# Recognition of a winged helix-turn-helix regulator by an antibody Fv

The target is a winged helix-turn-helix transcriptional regulator from Nakamurella, possibly a single domain of it: MRGPMLAKIGRALTRDSGLSLPDYEVLVALSESDEGVVHVQDLLRSTDWEASRMSHHLSRMQTRGLVLRRPCPSDGRSSEVVLTRAGRTAIEQAAPRHVRAVRAEFIDLLSDEQLRVLGEIDQVIVEHLGDAAQLSGDCGTAEPGPDAR

The starting binder is an antibody Fv: VH: DVQLQESGPSLVKPSQTLSLTCSVTGDSITVGLWSWIRKFPGNRLEYMGFVYFSGSTSYNPSLKSRISITRDTSKNQYYLDLNSVTTEDTATYYCANGHDQYWGQGTLVTVSA VL: DIVLTQSPATLSVTPGNSVSLSCRASQSVSYNLHWYQQKSHESPRLLIKYGNVLDSGIPSRFSGSGSGTDFTLSINSVETEDFGMYFCQQDYNHYVTFGGGTKLEIK

Residues are numbered sequentially along each chain, without an antibody numbering scheme. All structures and binding outcomes described here are computed, and none has been measured.

The site has two adjoining parts. One is a target helix bearing Arg85, Ala86, Thr89 and Ala90, covered by heavy-chain Leu33, Phe50 and Tyr52. Here target Arg85 forms salt bridges with heavy-chain Asp100 and light-chain Asp91. The other is a surface of strands and loops, where light-chain Tyr50 lies against target Leu68, Val82 and Thr84, and light-chain Tyr31 against target Val37, Arg70 and Pro73. At its edge, light-chain Ser30 and Tyr92 hydrogen-bond to an acidic target loop containing Asp34 and Glu35.

Each round is compared with the reference, the best design so far.

## 1. Heavy-chain Ser56Trp / light-chain Asn52Tyr

The mutant carrying heavy-chain Ser56Trp and light-chain Asn52Tyr shows enhanced predicted binding and becomes the reference.

Both original side chains only graze the target. Heavy-chain Trp56, in CDR-H2, now rests on target Thr89 and Gln93. Light-chain Tyr52, in CDR-L2, lies against target Arg70 and Pro73 and hydrogen-bonds to Arg70 and the Pro71 backbone. Tyrosine suits such a patch, offering a flat ring to arginine and proline and a hydroxyl to nearby polar groups. This round alone cannot apportion the gain between the mutations.

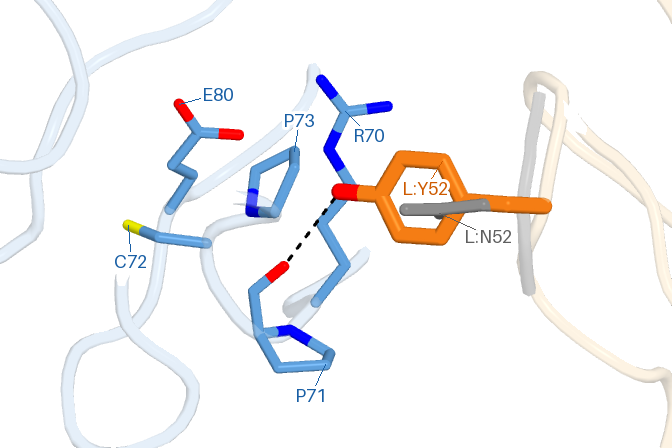
Light-chain Asn52Tyr beside target Arg70, Pro71 and Pro73, with the old side chain in gray, the new one in orange and target residues in blue. In every panel, a dashed line is a polar contact in that particular model; some don't hold up in repeat predictions, and the text doesn't count them.

## 2. Heavy-chain Phe53Leu

Following heavy-chain Phe53Leu, predicted binding is essentially unaltered, and the reference stands.

The CDR-H2 phenylalanine leans on target Ser17, which the smaller leucine scarcely reaches. This contact between a ring and a small polar residue appears to contribute little.

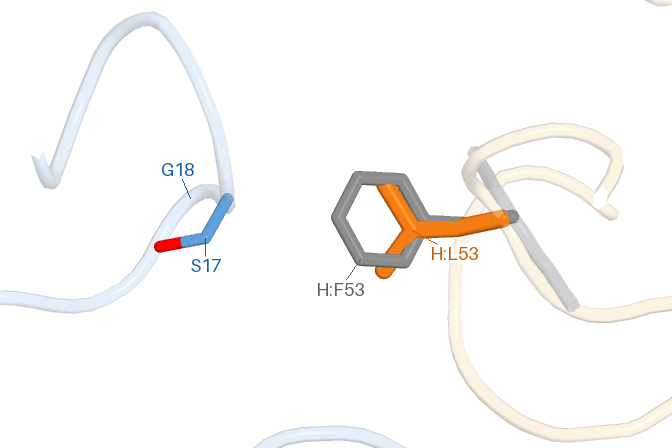
Heavy-chain Phe53Leu near target Ser17 and Gly18.

## 3. Light-chain Tyr52Asn/His94Gln

In this binder, light-chain Tyr52Asn/His94Gln reduces computed binding, and neither mutation is kept.

Restoring asparagine gives up the tyrosine's packing and hydrogen bonds around target Arg70. In CDR-L3, His94 touches target Thr89 and hydrogen-bonds to Glu92, whereas glutamine finds no lasting partner. Backbone hydrogen bonds gained by light-chain Ser30 and Tyr92 evidently do not compensate. The result fits a useful role for light-chain Tyr52, although either mutation could account for the loss.

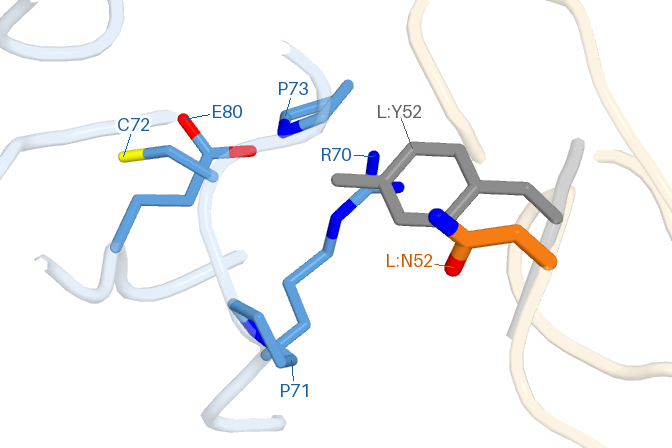
Light-chain Tyr52Asn beside target Arg70, Pro71 and Pro73.

## 4. Heavy-chain His99Asn

Heavy-chain His99Asn probably improves binding, according to the prediction, and is carried forward.

The CDR-H3 histidine has no stable contact with the target. Asparagine hydrogen-bonds to the backbone of target Gly65 and Ala86, linking a loop to the start of the helix. Its compact amide can both donate and accept hydrogen bonds, and presumably fits these backbone groups better than the ring does. Elsewhere, light-chain Ser30 gains a hydrogen bond to target Glu35.

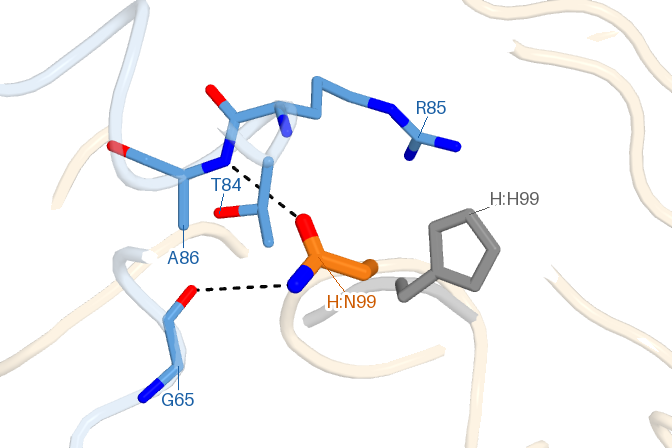
Heavy-chain His99Asn with target Gly65, Thr84, Arg85 and Ala86.

## 5. Heavy-chain Thr30Asn

In the heavy-chain Thr30Asn mutant, predicted binding is preserved, and the reference remains as it was.

Neither side chain at this CDR-H1 position engages the target steadily, so the exchange has no obvious interaction to make or break.

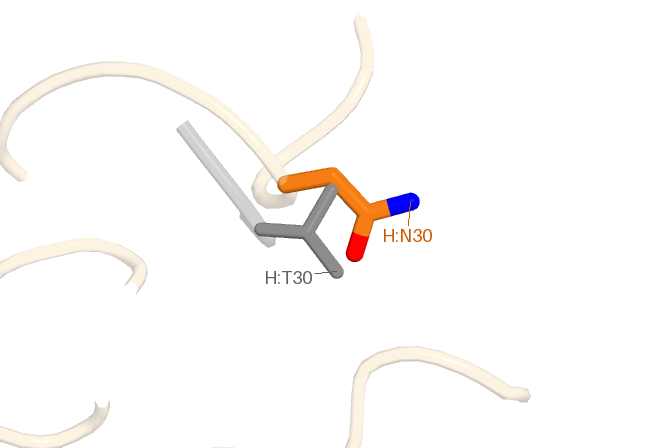
Heavy-chain Thr30Asn, with no target residue near enough to be drawn.

## 6. Heavy-chain Leu33Gly / light-chain Asp91Glu

Following heavy-chain Leu33Gly and light-chain Asp91Glu, modelled binding is greatly reduced. Both are discarded.

Leu33, in CDR-H1, covers target Arg85, Ala86 and Thr89, and glycine has no side chain to replace it. In CDR-L3, Glu91 keeps the packing and salt bridge with target Arg85, though its extra methylene must be accommodated. Surrounding contacts also shift, with heavy-chain Asn99 losing its bond to target Gly65. Lost packing on the helix is a plausible cause, but a cost from the longer acid cannot be excluded.

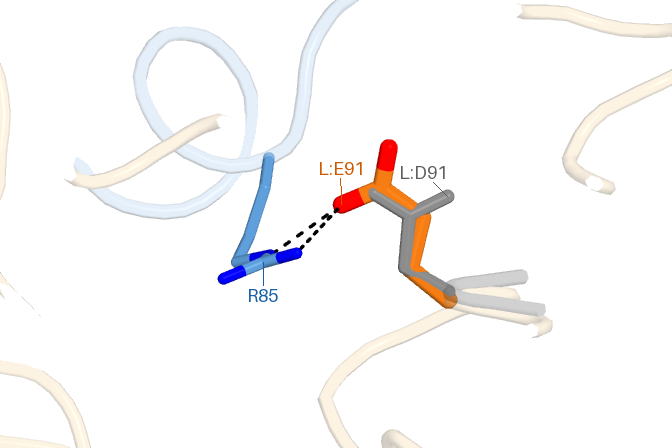
Light-chain Asp91Glu beside target Arg85.

## 7. Heavy-chain Trp56Glu/Gly98Gln / light-chain Tyr50Val

In this binder, heavy-chain Trp56Glu/Gly98Gln with light-chain Tyr50Val does not appreciably alter predicted binding. The reference is retained.

Heavy-chain Glu56 trades the tryptophan's packing for a hydrogen bond to target Gln93. Gln98, in CDR-H3, bonds to the target Arg64 backbone and touches Ala86. Light-chain Val50 keeps its contact with target Leu68 and its backbone bond to Arg70 but no longer reaches Val82 or Thr84, and heavy-chain Leu33 loses contact with target Arg85. Gains and losses may cancel, or each may be small.

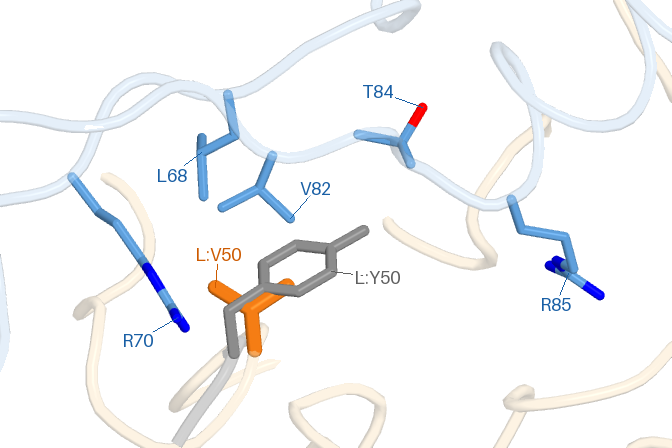
Light-chain Tyr50Val with target Leu68, Arg70, Val82 and Thr84.

## 8. Light-chain Asn32Tyr

Light-chain Asn32Tyr is expected to improve binding, and it enters the reference.

The CDR-L1 asparagine only brushes target Glu35, Leu83 and Arg88. Tyrosine settles against target Gly36, Val82 and Leu83 and hydrogen-bonds to the backbone of Gly36 and Leu83. Its neighbours gain too: light-chain Ser30 and Tyr92 bond to the backbone of the acidic loop, and light-chain Tyr31 meets target Val37. The larger side chain seems to fill an underused space while satisfying the polar groups that line it.

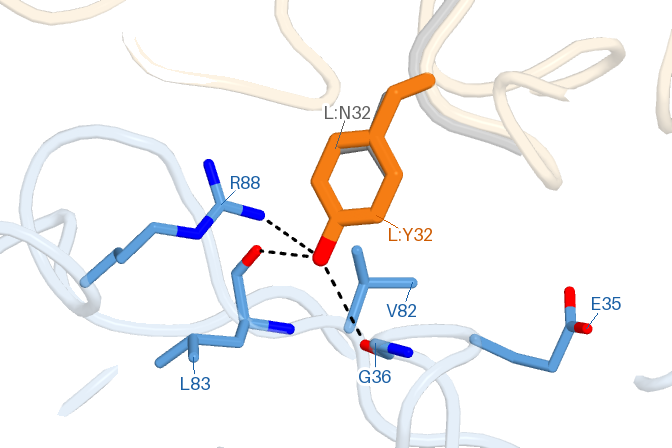
Light-chain Asn32Tyr among target Glu35, Gly36, Val82, Leu83 and Arg88.

## 9. Heavy-chain Leu33Arg / light-chain Tyr50Phe/Asp91Ser

The mutant combining heavy-chain Leu33Arg with light-chain Tyr50Phe/Asp91Ser shows sharply diminished predicted binding and is set aside.

Its placement on the target is too uncertain for new contacts to be read. In the reference, heavy-chain Leu33 and light-chain Asp91 both adjoin target Arg85, so the mutations would bring a positive charge near that arginine while removing a negative one. Light-chain Phe50 would keep the ring but lack the hydroxyl. An electrostatic mismatch is a reasonable inference, although no mutation is tested separately.

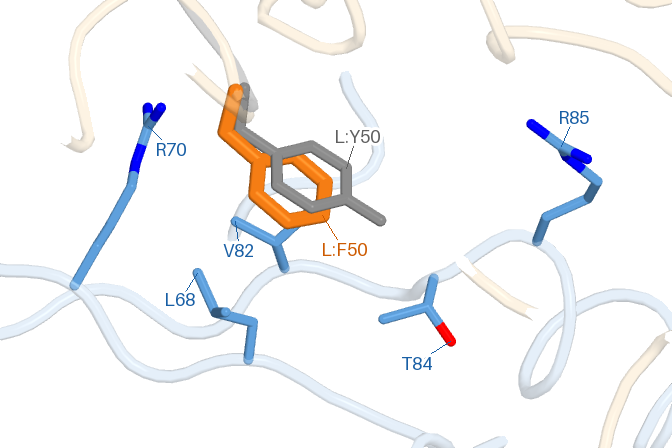
Light-chain Tyr50Phe, laid onto the earlier design's pose, with target Leu68, Arg70, Val82 and Thr84.

## 10. Light-chain Tyr31Arg

Following light-chain Tyr31Arg, computed binding is reduced, so the reference keeps its tyrosine.

Like the tyrosine, this CDR-L1 arginine lies against target Val37 and Arg70. It adds salt bridges to target Glu35, Glu80 and Asp138 and a hydrogen bond to the Gly137 backbone. However, its charge sits close to that of Arg70, and light-chain Ser30 and Tyr32 lose some contact with the acidic loop. Repulsion and disturbed neighbours may outweigh the salt bridges, which often yield little when water competes for the charges.

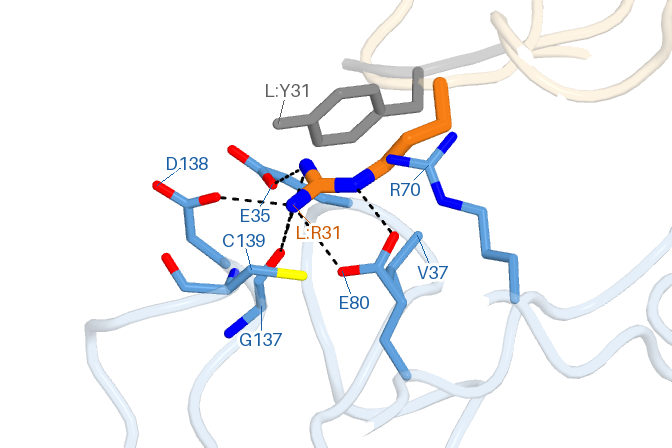
Light-chain Tyr31Arg with target Glu35, Val37, Arg70, Glu80 and Asp138.

## 11. Light-chain Ser30Arg/Tyr52Trp

In this binder, light-chain Ser30Arg/Tyr52Trp reduces predicted binding and is not adopted.

Arg30 bonds to the target Asp34 backbone but forfeits the serine's hydrogen bonds to Glu35. Trp52 covers target Arg70, Pro71 and Pro73 without reproducing the tyrosine's hydrogen bonds. Light-chain Tyr32 also loses part of its hold on target Gly36 and Leu83. Added bulk seems a poor substitute for well-placed hydroxyls, though the effects cannot be separated.

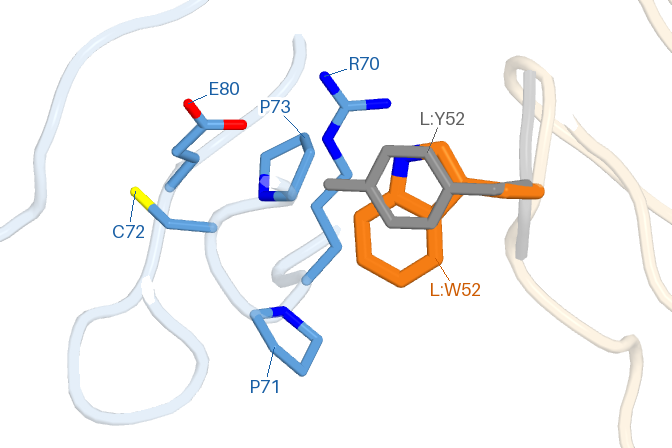
Light-chain Tyr52Trp beside target Arg70, Pro71 and Pro73.

## 12. Heavy-chain Trp56Ser

As modelled, heavy-chain Trp56Ser probably makes no difference to binding. The reference keeps tryptophan.

Serine replaces the packing on target Thr89 and Gln93 with a hydrogen bond to Gln93, much as glutamate does in round 7. The large ring therefore appears dispensable, which points to light-chain Asn52Tyr as the likelier source of the gain in round 1.

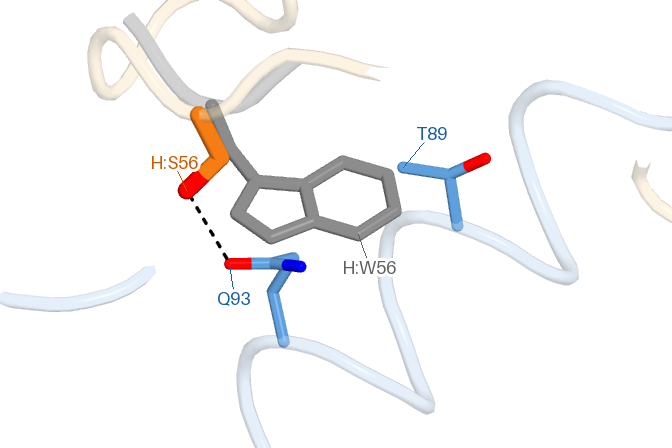
Heavy-chain Trp56Ser beside target Thr89 and Gln93.

## 13. Heavy-chain Thr30Asn / light-chain Tyr31Ala/Tyr92Arg

The mutant carrying heavy-chain Thr30Asn and light-chain Tyr31Ala/Tyr92Arg shows enhanced predicted binding, and all three mutations pass into the reference.

The contacts do not readily explain this. Heavy-chain Asn30 remains unengaged, as in round 5, where it is neutral. Light-chain Ala31 surrenders most of the contact with target Val37 and Arg70. In CDR-L3, Arg92 makes the same backbone-mediated bonds to target Asp34 and Arg88 as the tyrosine. Heavy-chain Phe53 regains its seemingly minor contact with target Ser17. A positive charge near the acidic loop might help, but no salt bridge appears there and no single mutation can be credited.

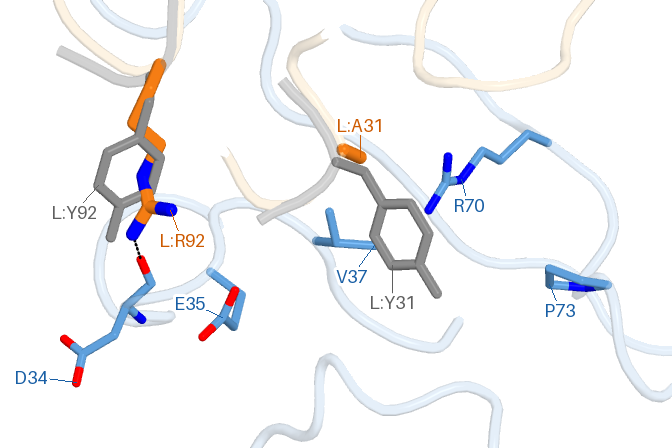
Light-chain Tyr31Ala/Tyr92Arg with target Asp34, Glu35, Val37, Arg70 and Pro73.

## 14. Heavy-chain Leu33Glu/Trp56Ser / light-chain Asn93Leu

Following heavy-chain Leu33Glu/Trp56Ser and light-chain Asn93Leu, predicted binding is about the same, and the reference is unchanged.

Heavy-chain Glu33 still covers target Ala86 and Thr89, adding a salt bridge to Arg85 and a hydrogen bond to Thr89. Heavy-chain Ser56 again bonds to target Gln93, while light-chain Leu93 loses a marginal contact with target Arg88. Backbone bonds from heavy-chain Gly98 to target Arg85 and from light-chain Arg92 to target Arg88 disappear. Glutamate may be tolerated because it supplies the packing that glycine lacks and, unlike arginine, complements the target's charge.

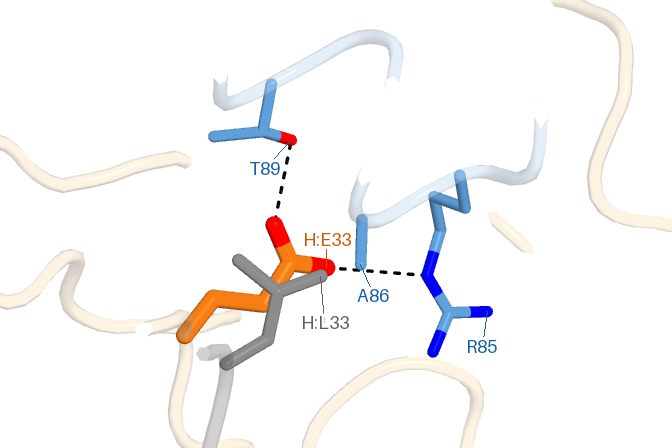
Heavy-chain Leu33Glu with target Arg85, Ala86 and Thr89.

## The resulting design

The best design is that of round 13, whose predicted binding is far better than that of the starting Fv and whose interface is modelled with confidence. It carries heavy-chain Thr30Asn/Ser56Trp/His99Asn and light-chain Tyr31Ala/Asn32Tyr/Asn52Tyr/Tyr92Arg.

Its sequence is: VH: DVQLQESGPSLVKPSQTLSLTCSVTGDSINVGLWSWIRKFPGNRLEYMGFVYFSGWTSYNPSLKSRISITRDTSKNQYYLDLNSVTTEDTATYYCANGNDQYWGQGTLVTVSA VL: DIVLTQSPATLSVTPGNSVSLSCRASQSVSAYLHWYQQKSHESPRLLIKYGYVLDSGIPSRFSGSGSGTDFTLSINSVETEDFGMYFCQQDRNHYVTFGGGTKLEIK

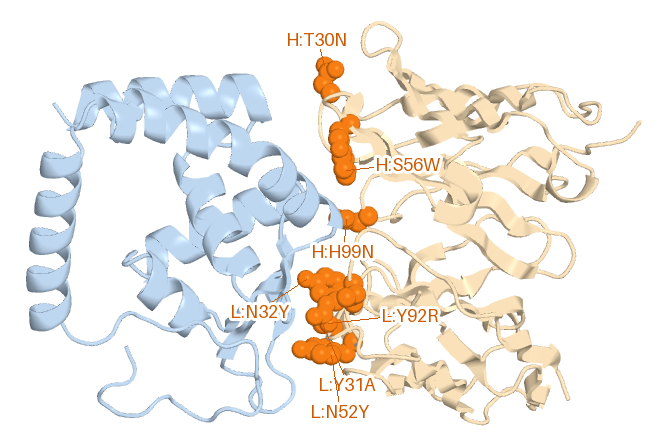
The whole final complex, with the target in pale blue, the binder in pale orange and the side chains that differ from the start as orange spheres.

## What the target asks of a binder

The predictions favor side chains that fit closely and hydrogen-bond to the target's backbone. The clearest cases, each tested alone, are light-chain Tyr32 at target Gly36 and Leu83, and heavy-chain Asn99 at target Gly65 and Ala86. Combined mutations support light-chain Tyr52 beside target Arg70 and Pro71 and, less directly, the polar light-chain Ser30 and His94.

Around target Arg85, the favored designs keep acidic partners, light-chain Asp91 and the untested heavy-chain Asp100, together with leucine or perhaps glutamate at heavy-chain position 33 to cover the helix. Heavy-chain positions 30, 53 and 56 tolerate the alternatives tried, and light-chain position 31 can be as small as alanine, at least alongside light-chain Arg92.

The predictions disfavor arginine at light-chain position 31, next to target Arg70, and the joint replacement of light-chain Ser30 and Tyr52 by bulkier residues. They weigh most heavily against glycine or arginine at heavy-chain position 33 combined with a change to light-chain Asp91, which suggests that the packing and charge around target Arg85 are the features most worth preserving.